A minibinder against an actinomycete phenazine biosynthesis protein

The most distinctive residue of this site was the phenylalanine that ended the target chain, its ring resting among side chains from the binder's first helix and sheet. The target was a phenazine biosynthesis protein from Actinomycetes, possibly a single domain of it, and the binder was 93 residues long. All structures and binding outcomes described here were computational predictions rather than experimental measurements.

Target sequence: MDESDLARALAALHLSSDELVASAWIDNGPGWMGLVLRDAAAVLALQPDFAAFGDLDVGVIGAHPEGGPADYEVRAFVPGVGINEDPVTGSLNAGFGVWLIESGAAPASYTVAQGTTLGRTGRVSVWAEDGEIWVGGTTRVRITGEVEF

Starting binder: GELYPNPNGLFRADELSDEELREIIASAARIAREEGTEVVIFFETPHGIIARLRFYPSGILRYEIAEFEGSPRSEEQTLADVERIAEAIARAL

Co-folded model of the target and the binder:
């Protein structure tokens, strides 16, 4: 992971390196800079300077205390796509799942709250099964179809 | 479900051109036929849309385009994402 990109992300998030528990580049196609913070409160308190990110896509995760709305809080910062923060992000949650479950930092099954600071109640389940990481959540079907090819 | 960095993986549709989107769909269809195996791919958007495309070796694609609960800010953005993915399916196949 590029140290200058990490320094830029931390600056944009108003974080010192002491506040960062772990970091990694999540190479899952689009790519995410993944940051683990001490807890969900640290995640929820972030007030990002989106202009300072440049083109970085940054995900942050922190654990909720027992009894919280989910096992972890996740936020996804995507300043290059015009919305700055994504309320529910499958690719980021999949990437955190691969990283944190495989390293033993997270259990093989956990739940995520995302979108909280946007007034959204995004809920995502992440679990390992047969050597793969799965991501699921409550969805509303908009269209289904069948095509012969 | 979903997942991970392989050819049956999850793609961010907003980072793909329309041509790239169609190429991924066409490639998955070709792999399903040539290898005689079921292929599943996903597309997601920053507006909470997720699409699951399941290609059967029989030459049938079944797809579902859905919205994560608690996600989108605007019906117009959601509809645009759905229409773009559906159009890509129609034009790729």
């Amino acid at each position: 992971m590029d140290e200058s990109d990490l320094a830029r992300a931390l600056a944009a998030l108003h974080l010192s390196s002491d506040e960062l528990v772990a970091s990694a580049w999540i190479d899952n196609g689009p790519g995410w800079m993944g940051l683990v913070l001490r807890d969900a409160a640290a995640v929820l308190a972030l007030q990002p300077d989106f202009a300072a990110f440049g083109d970085l896509d940054v995900g942050v995760i922190g654990a909720h205390p027992e009894g919280g709305p989910a096992d972890y809080e996740v936020r996804a910062f995507v300043p290059g796509v015009g919305i700055n923060e994504d309320p529910v992000t499958g690719s980021l949650n999949a990437g955190f799942g691969v990283w944190l479950i495989e390293s033993g930092a997270a259990p093989a099954s956990y739940t995520v709250a995302q979108g909280t600071t946007l007034g959204r109640t995004g809920r995502v389940s992440v679990w390992a099964e047969d050597g793969e990481i799965w991501v699921g959540g409550t969805t509303r079907v908009r269209i289904t179809g069948e095509v012969e090819f | 479900g979903e997942l991970y960095p392989n050819p049956n993986g999850l793609f961010r549709a907003d980072e793909l051109s329309d041509e790239e989107l169609r190429e991924i769909i066409a490639s998955a269809a070709r792999i399903a036929r040539e290898e005689g195996t079921e292929v599943v791919i996903f597309f997601e958007t920053p507006h909470g849309i997720i699409a699951r495309l399941r290609f059967y070796p029989s030459g049938i694609l079944r797809y579902e385009i859905a919205e994560f609960e608690g996600s989108p800010r605007s019906e117009e953005q959601t509809l645009a994402d759905v229409e773009r993915i559906a159009e890509a399916i129609a034009r790729a196949l």

At the start, the binder's fifth strand and the following loop made backbone hydrogen bonds along the target from Thr138 to the terminal Phe149. At another patch, binder Leu10, Arg12 and Glu44 gathered around target Ser91. Each variant was built on the best design so far and compared with it.

The first mutation, Y63F, took the hydroxyl off a fifth-strand tyrosine that lay against target Thr144 and Gly145. The calculation was indifferent, and the tyrosine stayed. Phenylalanine kept those contacts and the backbone bond to Gly145 while also reaching target Ile143, which suggested that the hydroxyl contributed little.

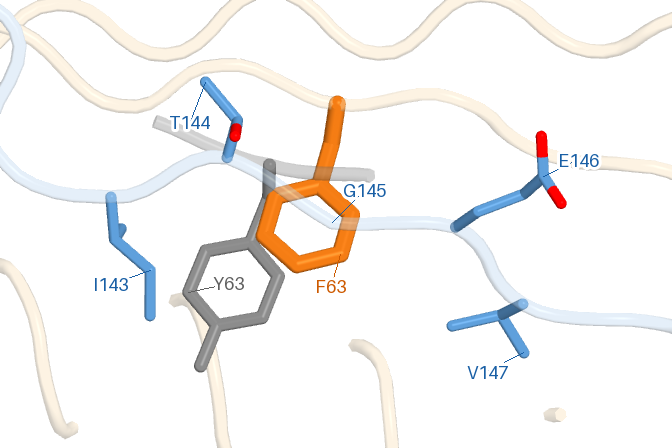
Y63F beside target Ile143 to Val147, with the old side chain in gray, the new one in orange and target residues in blue. These views use one predicted model apiece and draw its polar contacts as dashes; the text follows the consensus of the predictions, so the two can differ.

T45R replaced a third-strand threonine that grazed target Asp86. Predicted binding was about the same, and the mutation was dropped. The arginine found no lasting partner, the binder shifted, and its Pro46 lost touch with target Val81.

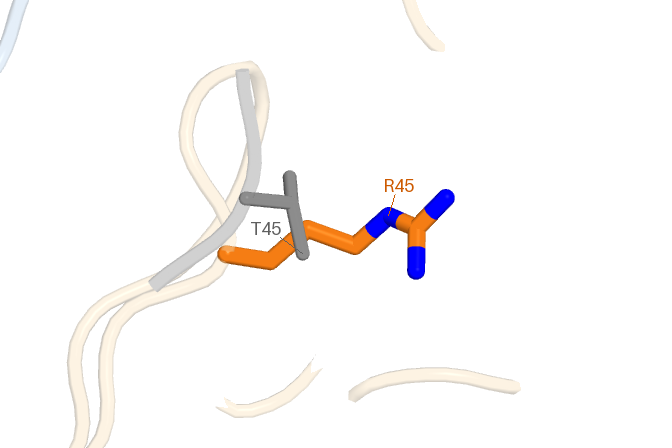
T45R, with no target residue near enough to be drawn.

P7A changed a proline in the loop after the binder's first strand, where it had no consistent contact with the target. This variant was a better predicted binder and was carried forward. Alanine settled against target Ile133, although binder Val82 left target Arg142. Removing the proline ring probably let the loop approach the target strand more closely.

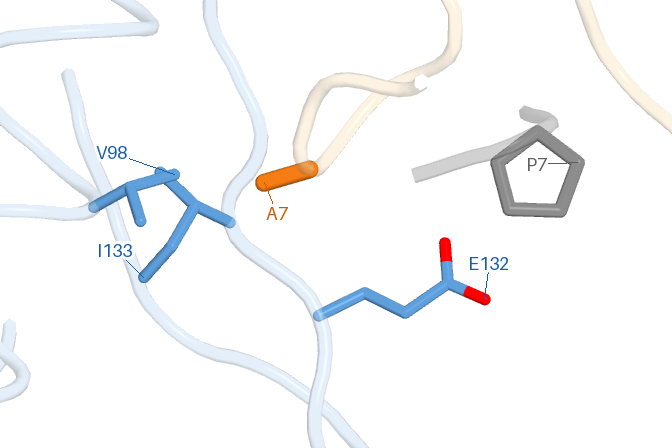
P7A near target Val98, Glu132 and Ile133, with the old binder laid onto the new pose.

In the second strand, R12T shortened an arginine that lay across target Pro30, Trp32 and Ser91 and formed a salt bridge with Asp57. The calculation disfavored it, so arginine remained. Threonine only brushed Ser91, apparently lacking both the reach to cover this patch and the charge to pair with the aspartate.

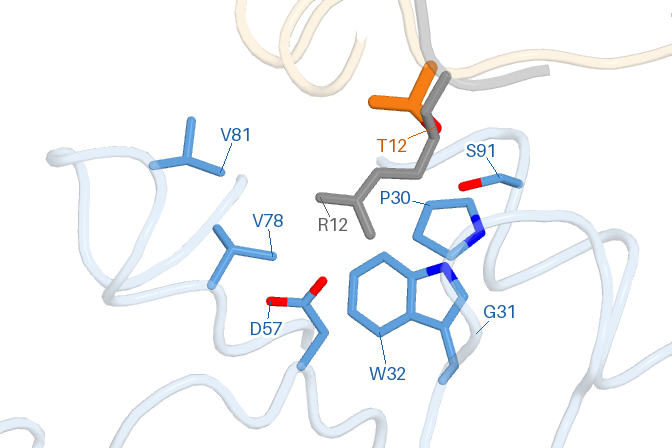
R12T among target residues including Pro30, Trp32, Asp57 and Ser91.

P5M replaced a first-strand proline that had no stable hold on the target. It was favored by the calculation and joined P7A in the best design so far. Methionine packed against target Val135 and made a backbone hydrogen bond with it, while binder Glu2 gained a hydrogen bond to target Thr138. Proline has no amide hydrogen and fits poorly into a regular strand, so the gain may have owed more to freeing the backbone for pairing than to methionine itself.

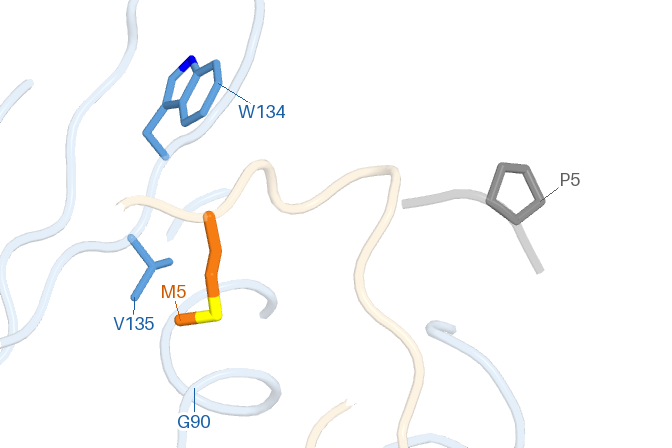
P5M near target Gly90, Trp134 and Val135, with the old binder laid onto the new pose.

L10F/E64D altered a second-strand leucine touching target Ser91 and a fifth-strand glutamate touching target Val141 and Thr144. The pair was neither favored nor disfavored and was set aside. Phenylalanine spread over target Gly90, Ser91 and Ala94, but binder Arg12 and Glu44 lost some packing nearby, and the aspartate only skimmed target Ile143 and Thr144. Gains and losses may have cancelled.

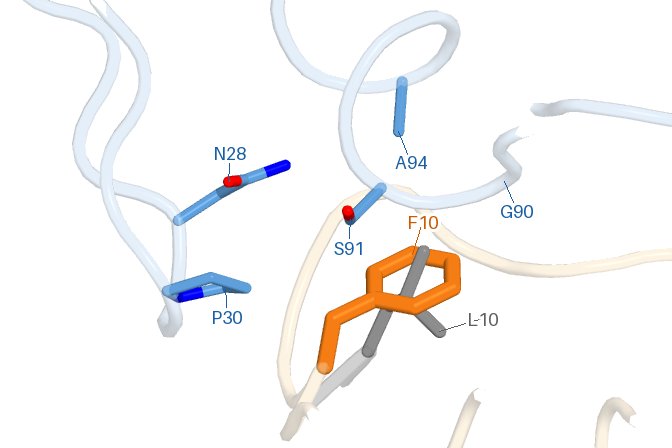
L10F beside target Asn28, Pro30, Gly90, Ser91 and Ala94.

In the binder's second helix, T78I replaced a threonine at the very edge of contact with target Arg142. The result was an equivalent predicted binder, which was not kept. Isoleucine did pack against the arginine, but a nonpolar contact with that flexible, charged side chain was presumably worth little.

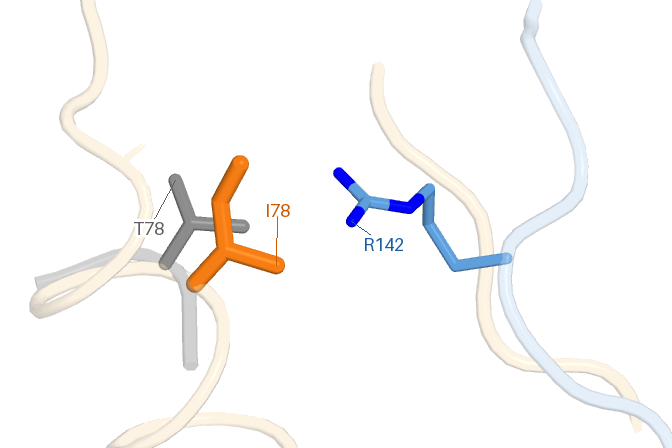
T78I next to target Arg142.

A7E revisited the loop alanine, which by now both touched target Ile133 and shared a backbone hydrogen bond with it. The calculation showed no preference, and alanine was retained. Glutamate preserved both interactions and extended to target Val98, while binder Glu2 lost its bond to target Thr138. The position seemed able to accept a longer side chain with its backbone pairing intact.

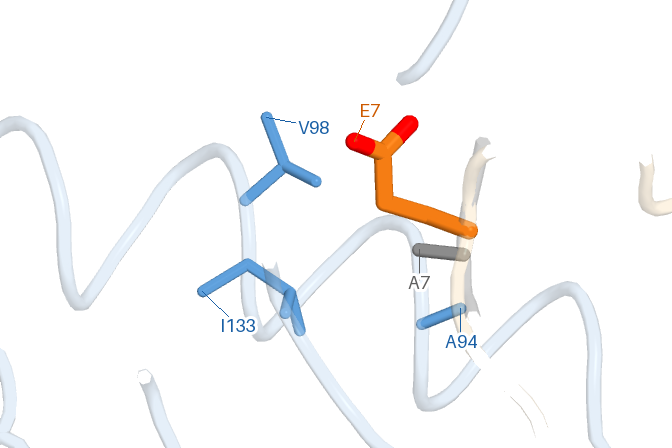
A7E beside target Ala94, Val98 and Ile133.

E2H/I60W changed the first-strand glutamate bonded to target Thr138 and a fifth-strand isoleucine lying against target Glu146 and Glu148. Predicted binding hardly moved, and neither mutation was adopted. Histidine gave up the hydrogen bond and rested on target Gly137, while tryptophan added target Val147 to the isoleucine's contacts. The two changes could have offset each other, or each could have mattered little.

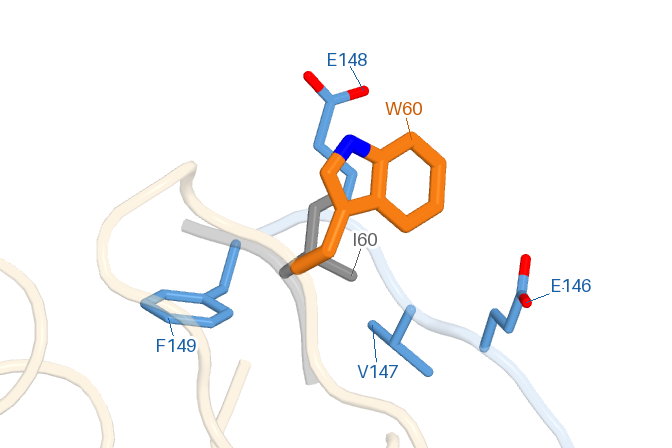
I60W alongside target Glu146 to Phe149.

R33A trimmed a first-helix arginine that leaned on target Phe149 and hydrogen-bonded to its backbone. This was neither a better nor a poorer predicted binder, so the arginine stayed. Alanine made no persistent contact with the target. The arginine thus appeared dispensable, perhaps because other binder side chains still surrounded the ring.

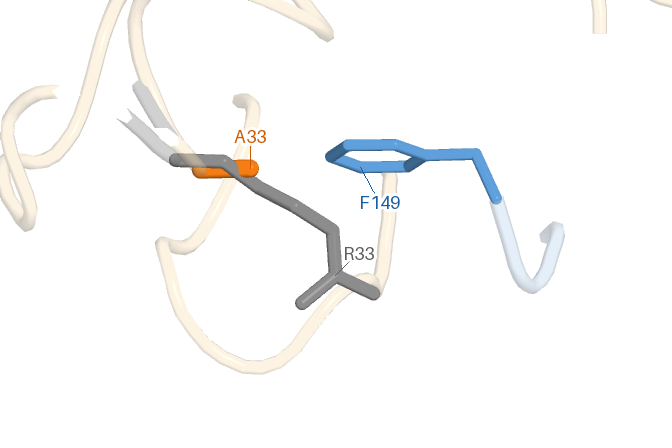
R33A near target Phe149.

N6M exchanged a first-strand asparagine that hydrogen-bonded to target Glu132 and touched Trp134. The calculation rated the two designs alike, leaving the best design so far unchanged. Methionine packed against both target residues, in what looked like an even trade of a polar bond for more surface contact.

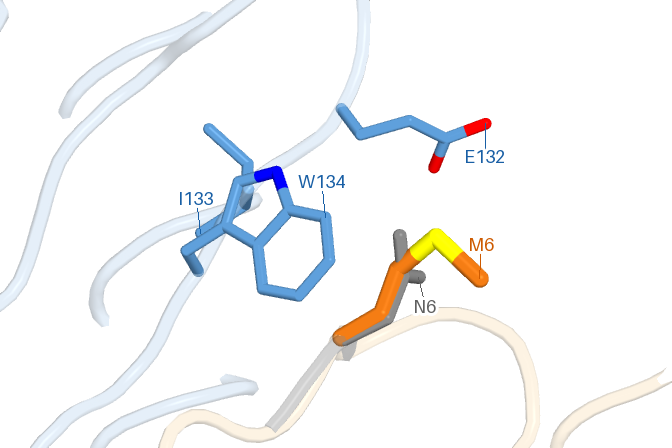
N6M beside target Glu132, Ile133 and Trp134.

E67R/E69K reversed two charges where the fifth strand ran into a loop. Binder Glu67 had a backbone bond to target Arg140 and a salt bridge to Arg142, and binder Glu69 had packing and a backbone bond with target Thr138. The calculation favored the variant, and both mutations were carried forward. The backbone bonds survived and Lys69 still lay on Thr138, but Arg67 now sat near the like charge of Arg142, and binder Phe68 lost contact with target Gly137. These contacts did not explain the gain. A more positive binder may have suited a target that was acidic overall, but neither mutation was tested alone.

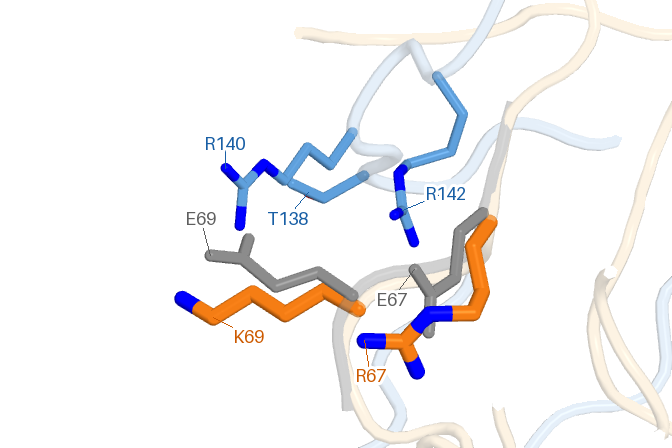
E67R/E69K beside target Thr138, Arg140 and Arg142.

A29L enlarged a first-helix alanine that touched target Phe149. It gave a comparable predicted binder and was not retained. Leucine met the same ring, and contacts elsewhere were reshuffled, with binder Ile65 gaining target Ile143 and binder Leu61 losing its packing against target Val147. Extra bulk here seemed to offer no net benefit.

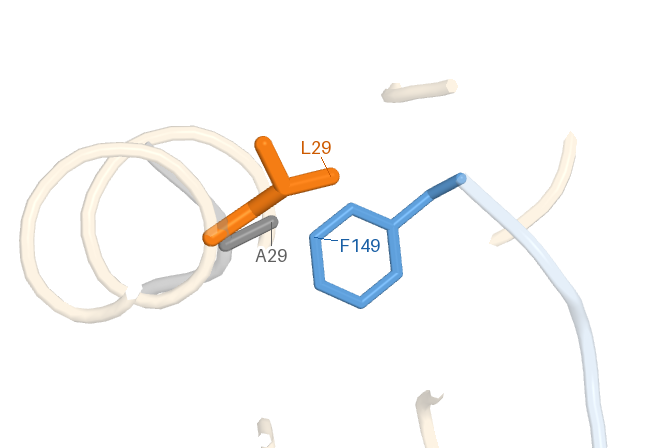
A29L next to target Phe149.

A7L/P46D changed two binder loops, at the alanine paired with target Ile133 and the proline resting on target Val81. This was a far poorer predicted binder and was discarded. Leucine lost both the packing and the backbone bond with Ile133, contacting target Asn28, Ala94 and Val98 instead. Aspartate still touched Val81, and binder Glu2 and Arg12 each lost a hydrogen bond to the target. The leucine may have drawn its loop off the target strand, as glutamate had not, but replacing a rigid proline with a charge beside a valine could also have been costly. The variant could not separate these effects.

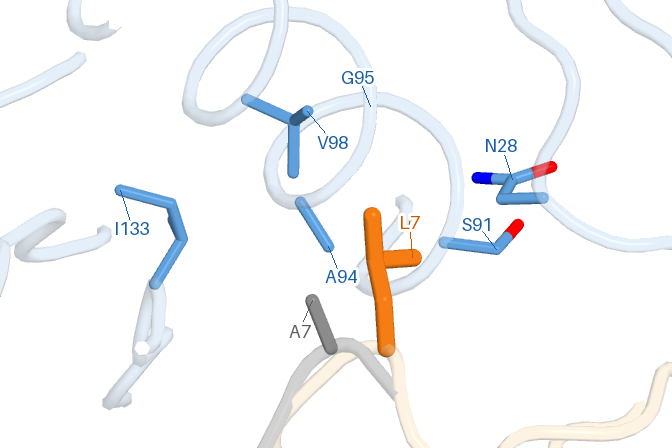
A7L among target residues including Asn28, Ala94, Val98 and Ile133.

Y63F was then tried in the current background, where the tyrosine touched target Thr144, Gly145 and Val147 and had a backbone bond to Gly145. The mutation was favored by the calculation and kept. Phenylalanine made the same contacts, so the differences lay elsewhere. Binder Tyr4 moved from target Gly136 to Trp134, binder Ile65 and Phe68 gained target Ile143 and Gly137 respectively, and binder Asn6 and Arg12 each lost a hydrogen bond. A less polar ring may have let the sheet settle differently, but since the same mutation had been neutral earlier, any such benefit seemed to depend on the intervening changes.

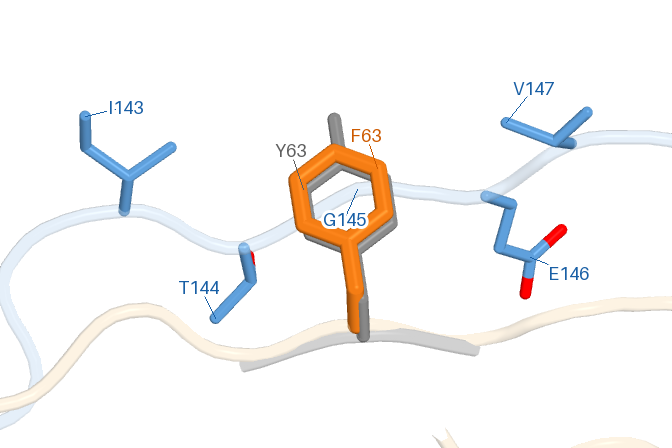
Y63F in the later background, beside target Ile143 to Val147.

The best design overall carried P5M/P7A/Y63F/E67R/E69K and was a far better predicted binder than the start, with a confidently modelled interface.

Final binder: GELYMNANGLFRADELSDEELREIIASAARIAREEGTEVVIFFETPHGIIARLRFYPSGILRFEIARFKGSPRSEEQTLADVERIAEAIARAL

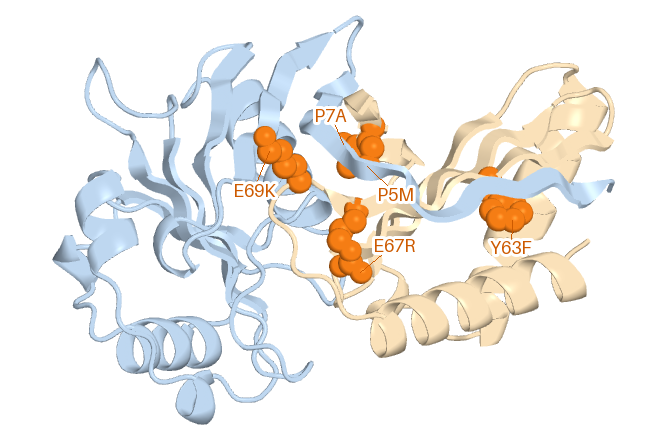
The whole final complex, with the target in pale blue, the binder in pale orange and side chains that differ from the start as orange spheres.

The predictions favored a binder that paired its backbone with the target along two stretches. Binder positions 1 to 7 ran beside target Thr139 to Ile133 and did better without proline at 5 and 7, where methionine and alanine served. Positions 59 to 69 followed target Phe149 to Thr138, with nonpolar side chains at 61, 63, 65 and 68 supplying packing. Phenylalanine was preferred at 63 in the later background, and basic residues at 67 and 69 were preferred as a pair. Away from these strands, the calculation favored a long, positive side chain at binder position 12, able to cover target Trp32 and reach Asp57.

Added bulk at binder positions 6, 29 and 78 brought no predicted gain, nor did the double variants with larger rings at 10 or 60. The changes to avoid, on these predictions, were shortening binder Arg12 to threonine and combining leucine at 7 with aspartate at 46.